The target is a DUF2922 domain-containing protein from Clostridium, possibly a single domain of it.

Target sequence: MEKELYLVLSFKNAGGSITKITLKNIKEDVTEEEVQNLMEKIVTANIFVSKGGDLVSKVKGEIVEKTTESFEMS

Starting minibinder sequence: SVEEVDSEIIFSQLSELLTQFNSLYSDIEKKVEKGKIISKKTAGKILRVVSLLSKAFKKLAELFPEEKEDYEASMKKMKKKVADTLAEAKRKNQ

Backbone model:
């Protein structure tokens, strides 16, 4: 069984669309508070490129778990 | 897997560097708004943070090839943002 954790950060851009930033291979112990704090810092810094314009607000943060179970077929 | 880089380190590094950037940039913006000189020490501090954030963007671009162009553009945007602000400070103080 193989498990991967993603962090998907969704922001609203100045054009009114949604921009997503993905961080892969995060630790299982990342908290909602840590995610919210990072997203706030990203909006405040305003250094991330988005095709729809500057990131203006947080929409949501998602910790996504992908589990792959493999078995051999003979 | 090739993708098994410690993303926890990148998350923590990015979070801390953004804290420093936001604090330093806010201080610089306030000084520029008041027409004050930006000291060599203050300019050095934010340029060091920009250098470290640039390394983080390069690492992210290596780890996430489908997002490489966005991370490289973000690095350029950050550098321009800081350079423009420091240049404005010089212009206001002749």
């Amino acid at each position: 069984m193989e498990k991967e954790l993603y962090l998907v950060l969704s922001f609203k851009n100045a054009g009114g669309s949604i921009t997503k930033i993905t961080l892969k291979n995060i630790k299982e112990d990342v908290t909602e508070e840590e995610v919210q704090n990072l997203m706030e810092k990203i909006v405040t810094a305003n250094i991330f490129v988005s095709k729809g314009g500057d990131l203006v607000s947080k929409v949501k943060g998602e910790i996504v778990e992908k589990t792959t179970e493999s078995f051999e077929m003979s | 897997s090739v993708e098994e880089v410690d993303s926890e380190i990148i998350f923590s590094q990015l979070s801390e560097l953004l804290t420093q950037f936001n604090s330093l940039y806010s201080d610089i913006e306030k000084k520029v708004e008041k027409g004050k000189i930006i000291s060599k020490k203050t300019a050095g501090k934010i340029l060091r943070v920009v250098s470290l954030l640039s390394k983080a963007f390069k690492k992210l671009a290596e780890l996430f090839p489908e997002e490489k162009e966005d991370y490289e553009a973000s690095m350029k945007k950050m550098k321009k943002k800081v350079a423009d602000t420091l240049a404005e400070a010089k212009r206001k103080n002749q």

Every structure and every shift in binding described here is computed, and none has been measured.

What happens if the binder takes E8→Q and M78→R together? Its loop residue E8 only grazes the target's N25 and K27, while M78, in helix 3, rests against the target's I47.

Prediction: This candidate comes out far behind the starting design, which remains the parent sequence. The model cannot place it reliably on the target. A charge beside nonpolar I47 may be the trouble, though neither substitution is tested alone.

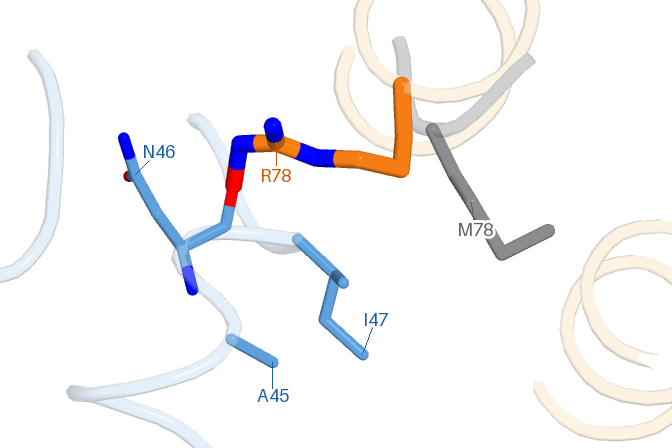
M78→R near target A45, N46 and I47, with the old side chain gray, the new one orange and the target's residues blue. Dashes in these pictures mark polar contacts in a single prediction; the discussion ignores those that don't recur across predictions.

How about F11→I with L18→R, both in helix 1? F11 nestles among the target's L7, V30, E34 and L38, and L18 lies against target K41 and I42.

Prediction: The pair is far less likely to bind, by the model, and no dependable complex emerges. Shrinking the ring could leave a gap, and arginine could be repelled by target K41.

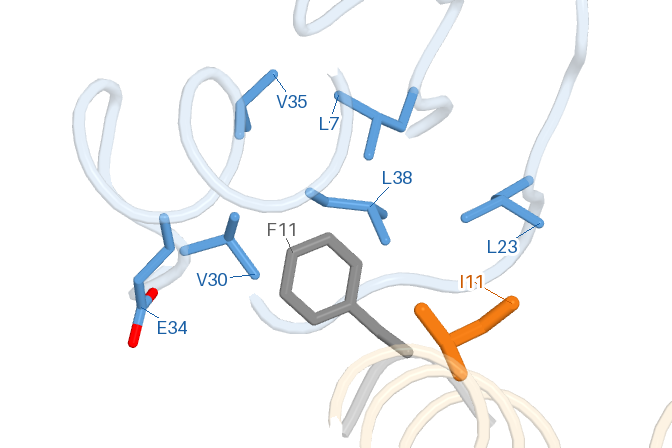
F11→I, laid onto the parent's pose, among target L7, L23, V30, E34, V35 and L38.

What do F21→R and K77→R do? F21 covers the target's A45 and I47. K77 hydrogen-bonds to target N46, lies along I47 and V49, and forms a salt bridge with D54.

Prediction: A far weaker binder is expected, with its placement unresolved. K77→R keeps the charge but alters its geometry, whereas F21→R puts charge on a hydrophobic patch. The latter looks harsher, but either could be responsible.

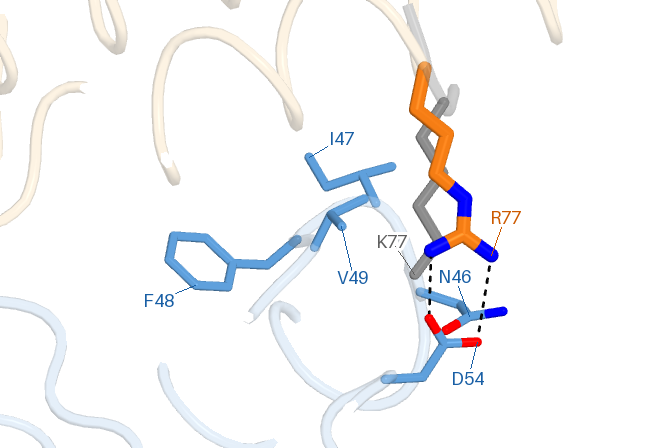
K77→R beside target N46, I47, F48, V49 and D54.

Where do D6→L and S74→F lead? D6 brushes the target's N25. S74, in helix 3, sits against target F48 and hydrogen-bonds to the backbone of V49.

Prediction: The candidate falls far behind, without a trustworthy bound structure. Phenylalanine cannot make serine's hydrogen bond and may crowd the target loop, although a cost from D6→L cannot be excluded.

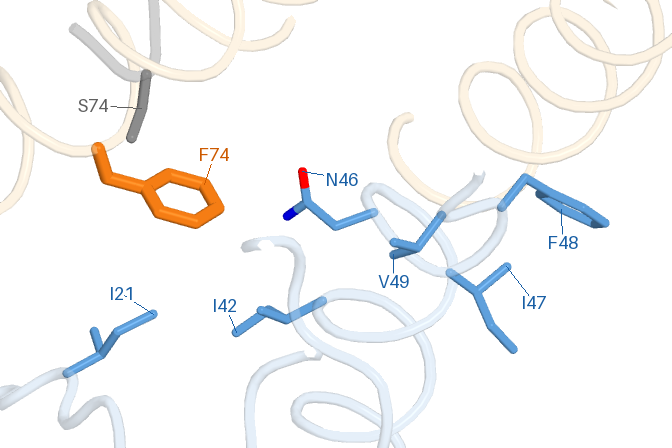
S74→F with target I21, I42 and N46 through V49.

What follows from V5→Q with F11→L? V5 is a loop residue with no lasting hold on the target, and F11 occupies the patch around target L7, V30, E34 and L38.

Prediction: It finishes level, so the parent sequence stays. L11 trades those contacts for target I26. An aromatic ring therefore seems dispensable here, and the earlier result with isoleucine probably reflects more than the loss of bulk.

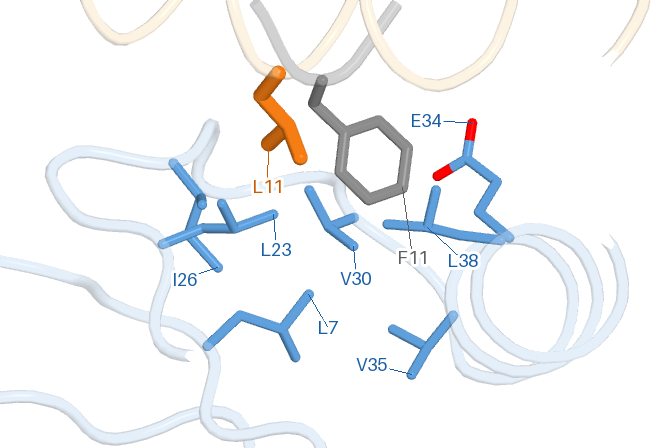
F11→L amid target L7, L23, I26, V30, E34, V35 and L38.

How does the binder respond to I37→K, in a loop, and K59→I, in helix 2? Neither original residue keeps contact with the target.

Prediction: This candidate comes out ahead and becomes the parent sequence. The new residues also stay off the target, so contacts do not explain the gain. An effect on the binder's own fold is possible.

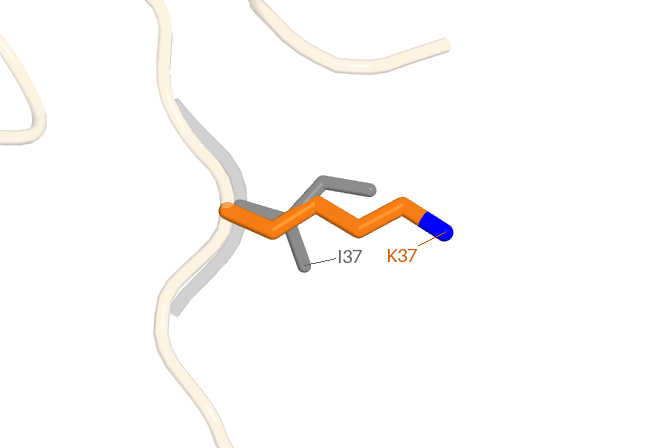
I37→K, with the old binder laid onto the new pose and no target residue near enough to draw.

What of I10→L in helix 1, paired with M75→D in helix 3? Again, neither old side chain has a steady partner on the target.

Prediction: A stronger binder is expected, and both substitutions carry forward. L10 reaches the target's L23, D75 makes no stable contact, and the binder's Y71 now meets target F48. Added hydrophobic packing may account for the gain, but the credit cannot be divided between the substitutions.

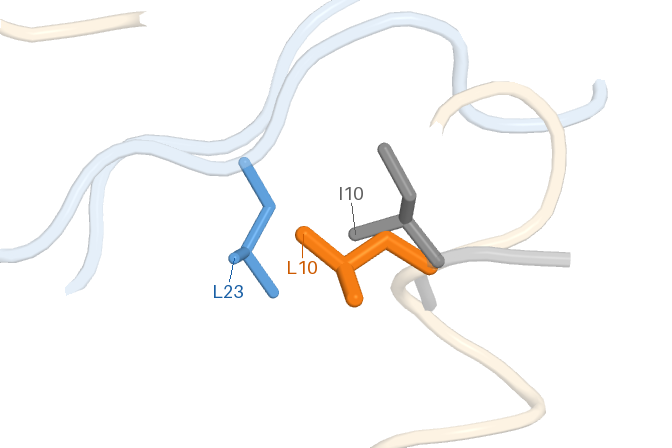
I10→L next to target L23.

How do F21→L and E66→Y fare? F21 spans the target's A45 and I47, and the loop residue E66 just reaches target K51.

Prediction: Binding is about as likely as before, and neither is kept. L21 retains I47 but not A45, Y66 stays clear of the target, and binder K81 gains a hydrogen bond to the backbone of target A45. A smaller nonpolar side chain appears adequate at position 21.

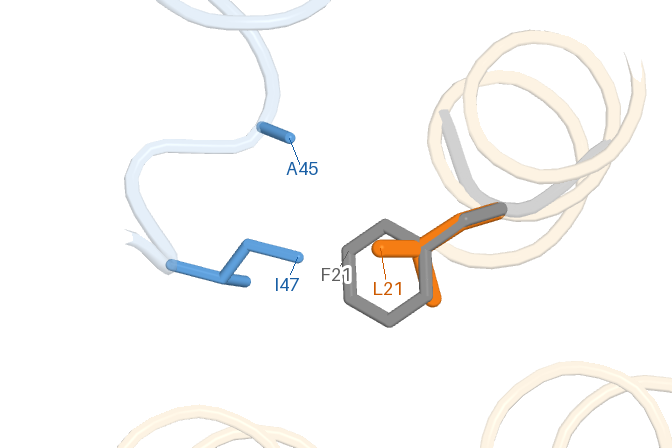
F21→L facing target A45 and I47.

What does S15→A do alone? This helix 1 serine hydrogen-bonds to the target's K41 through both its backbone and its side chain.

Prediction: The model sees no real difference, and the parent sequence stands. A15 only skims target L38 and K41, and binder L14 loses touch with L38. The serine's hydrogen bonds apparently add little, perhaps because water competes for them.

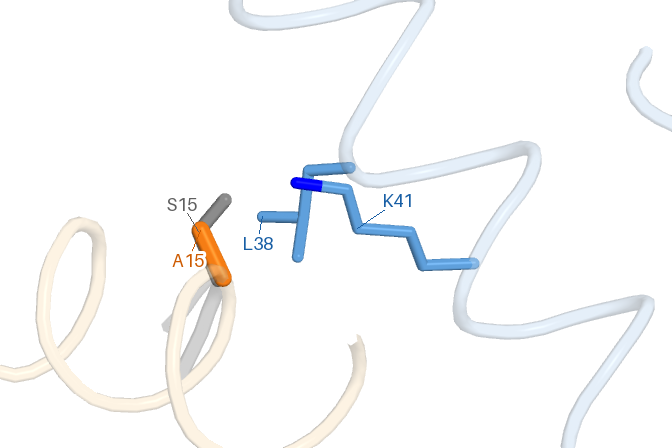
S15→A near target L38 and K41.

And A73→E, in helix 3, where the alanine leans on the target's V49?

Prediction: The candidate ties with the parent sequence and is set aside. E73 still meets V49, plausibly with its methylene groups while the charged tip remains in solvent.

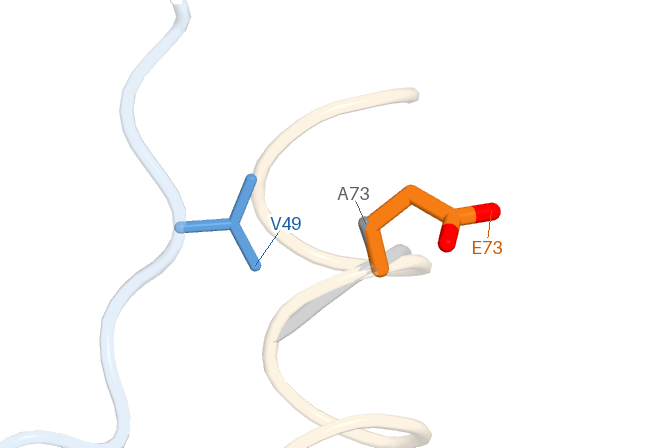
A73→E beside target V49.

What comes of L63→D? This helix 2 leucine makes only glancing contact with the target's K24.

Prediction: By the model, the candidate is more likely to bind, and it becomes the parent sequence. D63 settles against K24, and binder S7 picks up a backbone hydrogen bond to target N25. The gain belongs to this single substitution. A negative side chain probably suits the nearby lysine better than leucine does, although no salt bridge appears.

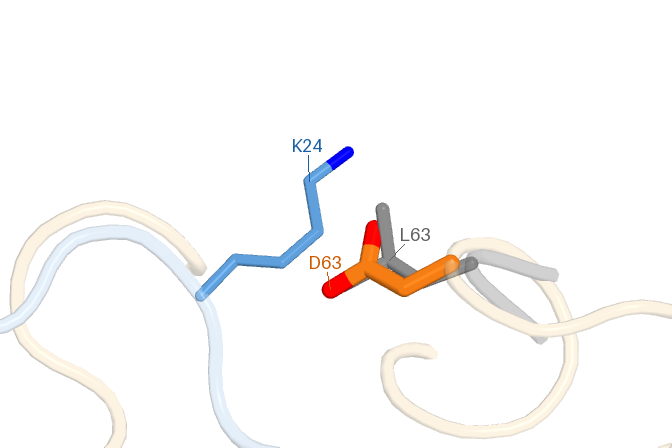
L63→D beside target K24.

What happens with S15→D and F64→N? S15 hydrogen-bonds to the target's K41, and the loop residue F64 lies across target T22 and K24.

Prediction: Expected binding holds steady, and the pair is not adopted. D15 forms a salt bridge with K41, N64 hydrogen-bonds to the backbone of T22, and binder D63 adds a backbone hydrogen bond to K24. Meanwhile, binder S7 loses its bond to target N25, and binder L14 leaves target L38. These changes may cancel.

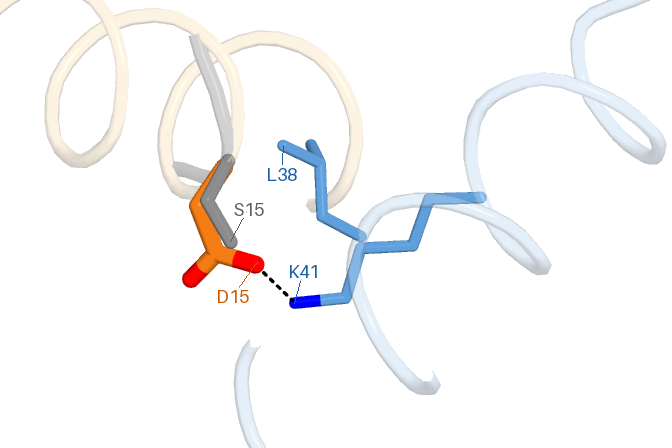
S15→D with target L38 and K41.

How does A73→L compare, given the alanine's contact with the target's V49?

Prediction: It comes out even, so alanine stays. L73 scarcely reaches V49. The binder's F11 and D70 gain target I26 and S50, respectively, while its L14, Y71 and S74 lose their packing with target L23, F48 and V49. The extra bulk seems merely to redistribute contacts.

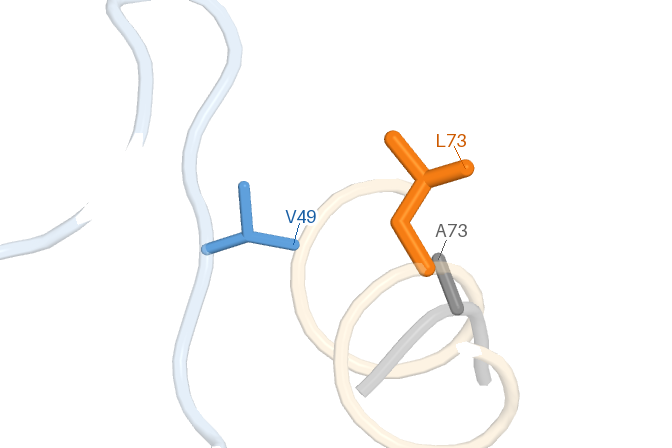
A73→L near target V49.

What about F11→W with L60→G? In the current parent sequence, F11 touches the target's L7, L23, V30, E34, V35 and L38. L60, in helix 2, lightly brushes target T22, L23 and F48.

Prediction: This is expected to be a weaker binder and is dropped. W11 gives up L7, V35 and L38 for target I26 and K27, and G60 has no stable target contact. Binder E67 engages target I21 and T22, but helix 3 loses some packing with F48 and V49. Tryptophan may fit poorly, glycine may loosen its helix, or both.

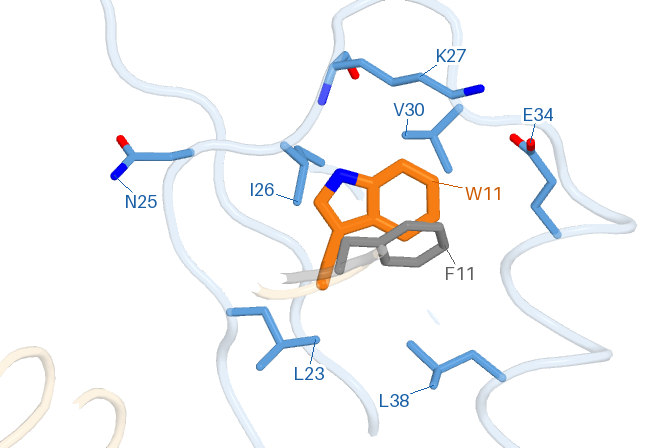
F11→W among target L23, N25, I26, K27, V30, E34 and L38.

Where do S74→V and K77→Q leave the binder? S74 touches the target's F48 and V49 and hydrogen-bonds to the latter's backbone. K77 runs along target N46, I47 and V49, hydrogen-bonding to N46 and pairing with D54.

Prediction: It lands far behind the parent sequence. V74 meets I47 and F48, and Q77 meets I47 and V49, but the polar bonds at both positions vanish, as does the salt bridge from binder D70 to target K51. Packing alone seems a poor replacement on this loop, though the two substitutions cannot be judged separately.

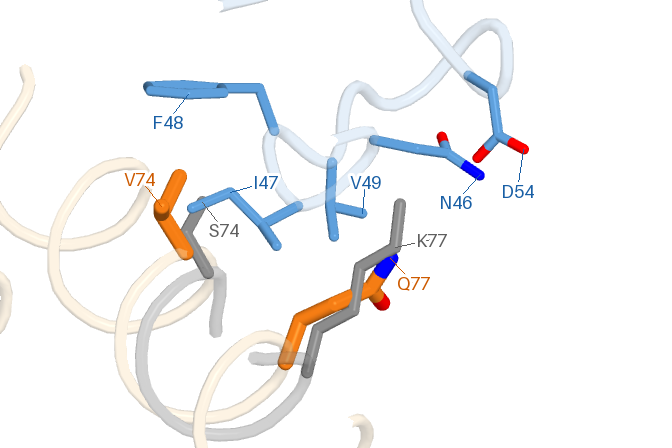
S74→V and K77→Q against target N46, I47, F48, V49 and D54.

What is the effect of F57→M, where the helix 2 ring presses against the target's I47 and F48?

Prediction: Binding is neither more nor less likely, and F57 remains. M57 keeps both partners, and binder L53 joins it at I47, while binder A73 and S74 lose packing with target V49. A flexible nonpolar chain can apparently stand in for the ring.

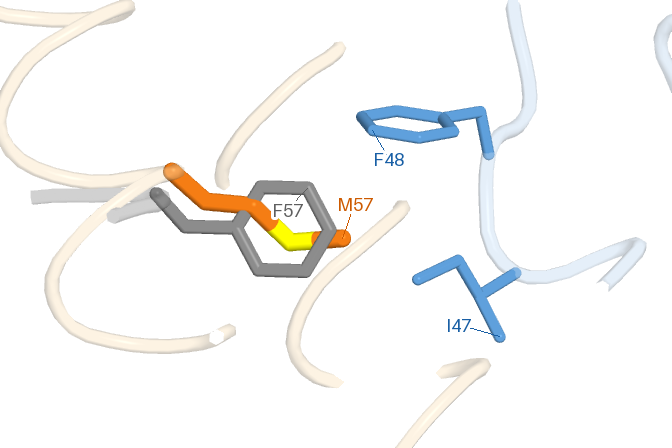
F57→M beside target I47 and F48.

And if F57→R comes with D70→F? F57 contacts the target's I47 and F48, and D70, in helix 3, makes the salt bridge to target K51.

Prediction: The result is a draw, leaving the parent sequence in place. R57 lies along I47 and hydrogen-bonds to its backbone. F70 forfeits the salt bridge but spreads over the target's T19, I21, F48, V49 and S50. That broader packing may offset what is lost.

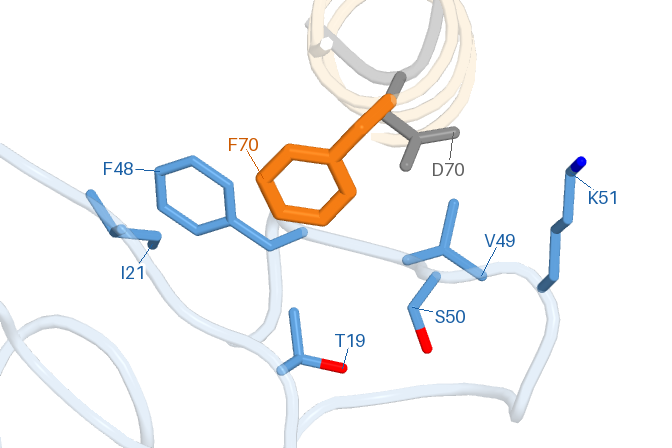
D70→F among target T19, I21, F48, V49, S50 and K51.

What does F64→Q do by itself? The original ring rests on the target's strand residues T22 and K24.

Prediction: The candidate keeps pace with the parent sequence without replacing it. Q64 touches T22 and hydrogen-bonds to its backbone, but loses K24. As with asparagine earlier, a polar bond to the strand may compensate for the ring.

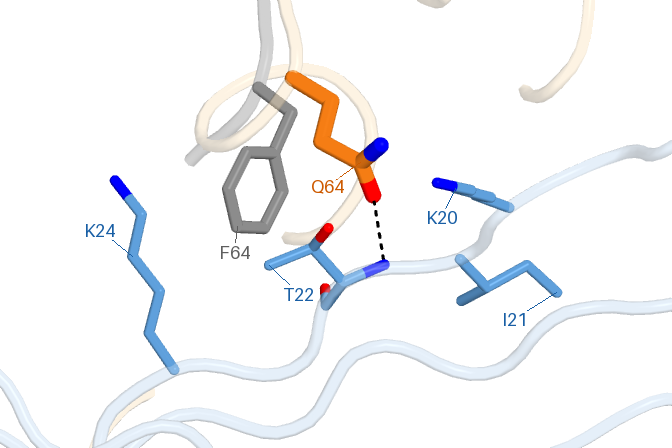
F64→Q near target K20, I21, T22 and K24.

How do D63→E and A73→K perform together? D63 sits against the target's K24, and A73 against its V49.

Prediction: A binder of similar strength is expected, and neither substitution is retained. E63 only grazes K24, K73 maintains the V49 contact, and binder S7 and L14 lose their links to target N25 and L38. Position 73 seems indifferent to charge, and at 63 an acidic group may matter more than close packing.

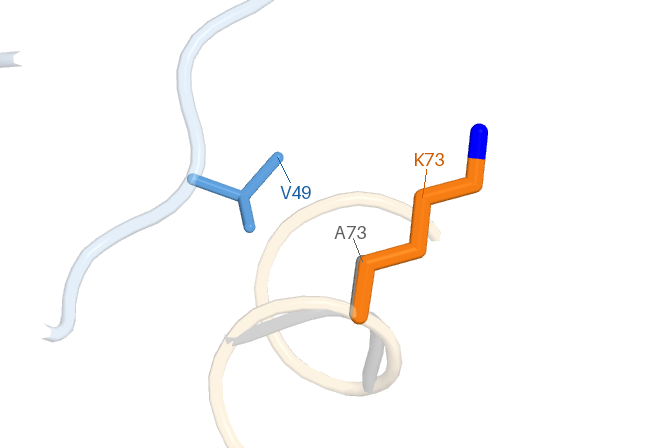
A73→K next to target V49.

The best design overall is the candidate that introduces L63→D, which also carries I10→L, I37→K, K59→I and M75→D. It comes out far ahead of the start in the prediction, with a confidently modelled interface.

Final sequence: SVEEVDSEILFSQLSELLTQFNSLYSDIEKKVEKGKKISKKTAGKILRVVSLLSKAFKILAEDFPEEKEDYEASDKKMKKKVADTLAEAKRKNQ

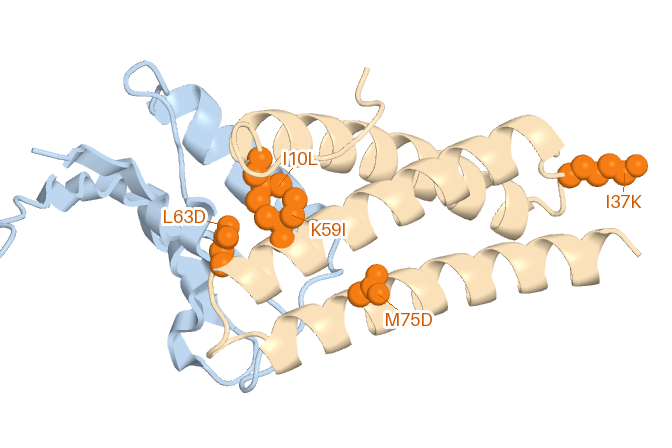
The final complex, with the target pale blue, the binder pale orange and the side chains that differ from the start as orange spheres.

So what does this target want from a binder? Along helix 1, the predictions favor nonpolar side chains: phenylalanine or leucine at 11, L14 against target L23 and L38, L18 against target K41 and I42, and phenylalanine or leucine at 21 against target I47. The binder's T19 and N22 supply hydrogen bonds alongside, though neither is varied.

At the target loop from N46 to D54, the predictions favor packing from binder F57, Y71 and M78, combined with a small hydrogen-bonding serine at 74 and a lysine at 77 that reaches target N46 and D54. They also favor an acidic residue at 63, beside target K24. Binder positions 15, 64 and 73 accept varied chemistry, as do 57 and 70 when changed together.

The changes to avoid come from paired substitutions, so each is only a suspect: arginine at binder positions 18, 21 or 78, larger nonpolar residues at 74, replacement of K77, and tryptophan at 11 combined with glycine at 60.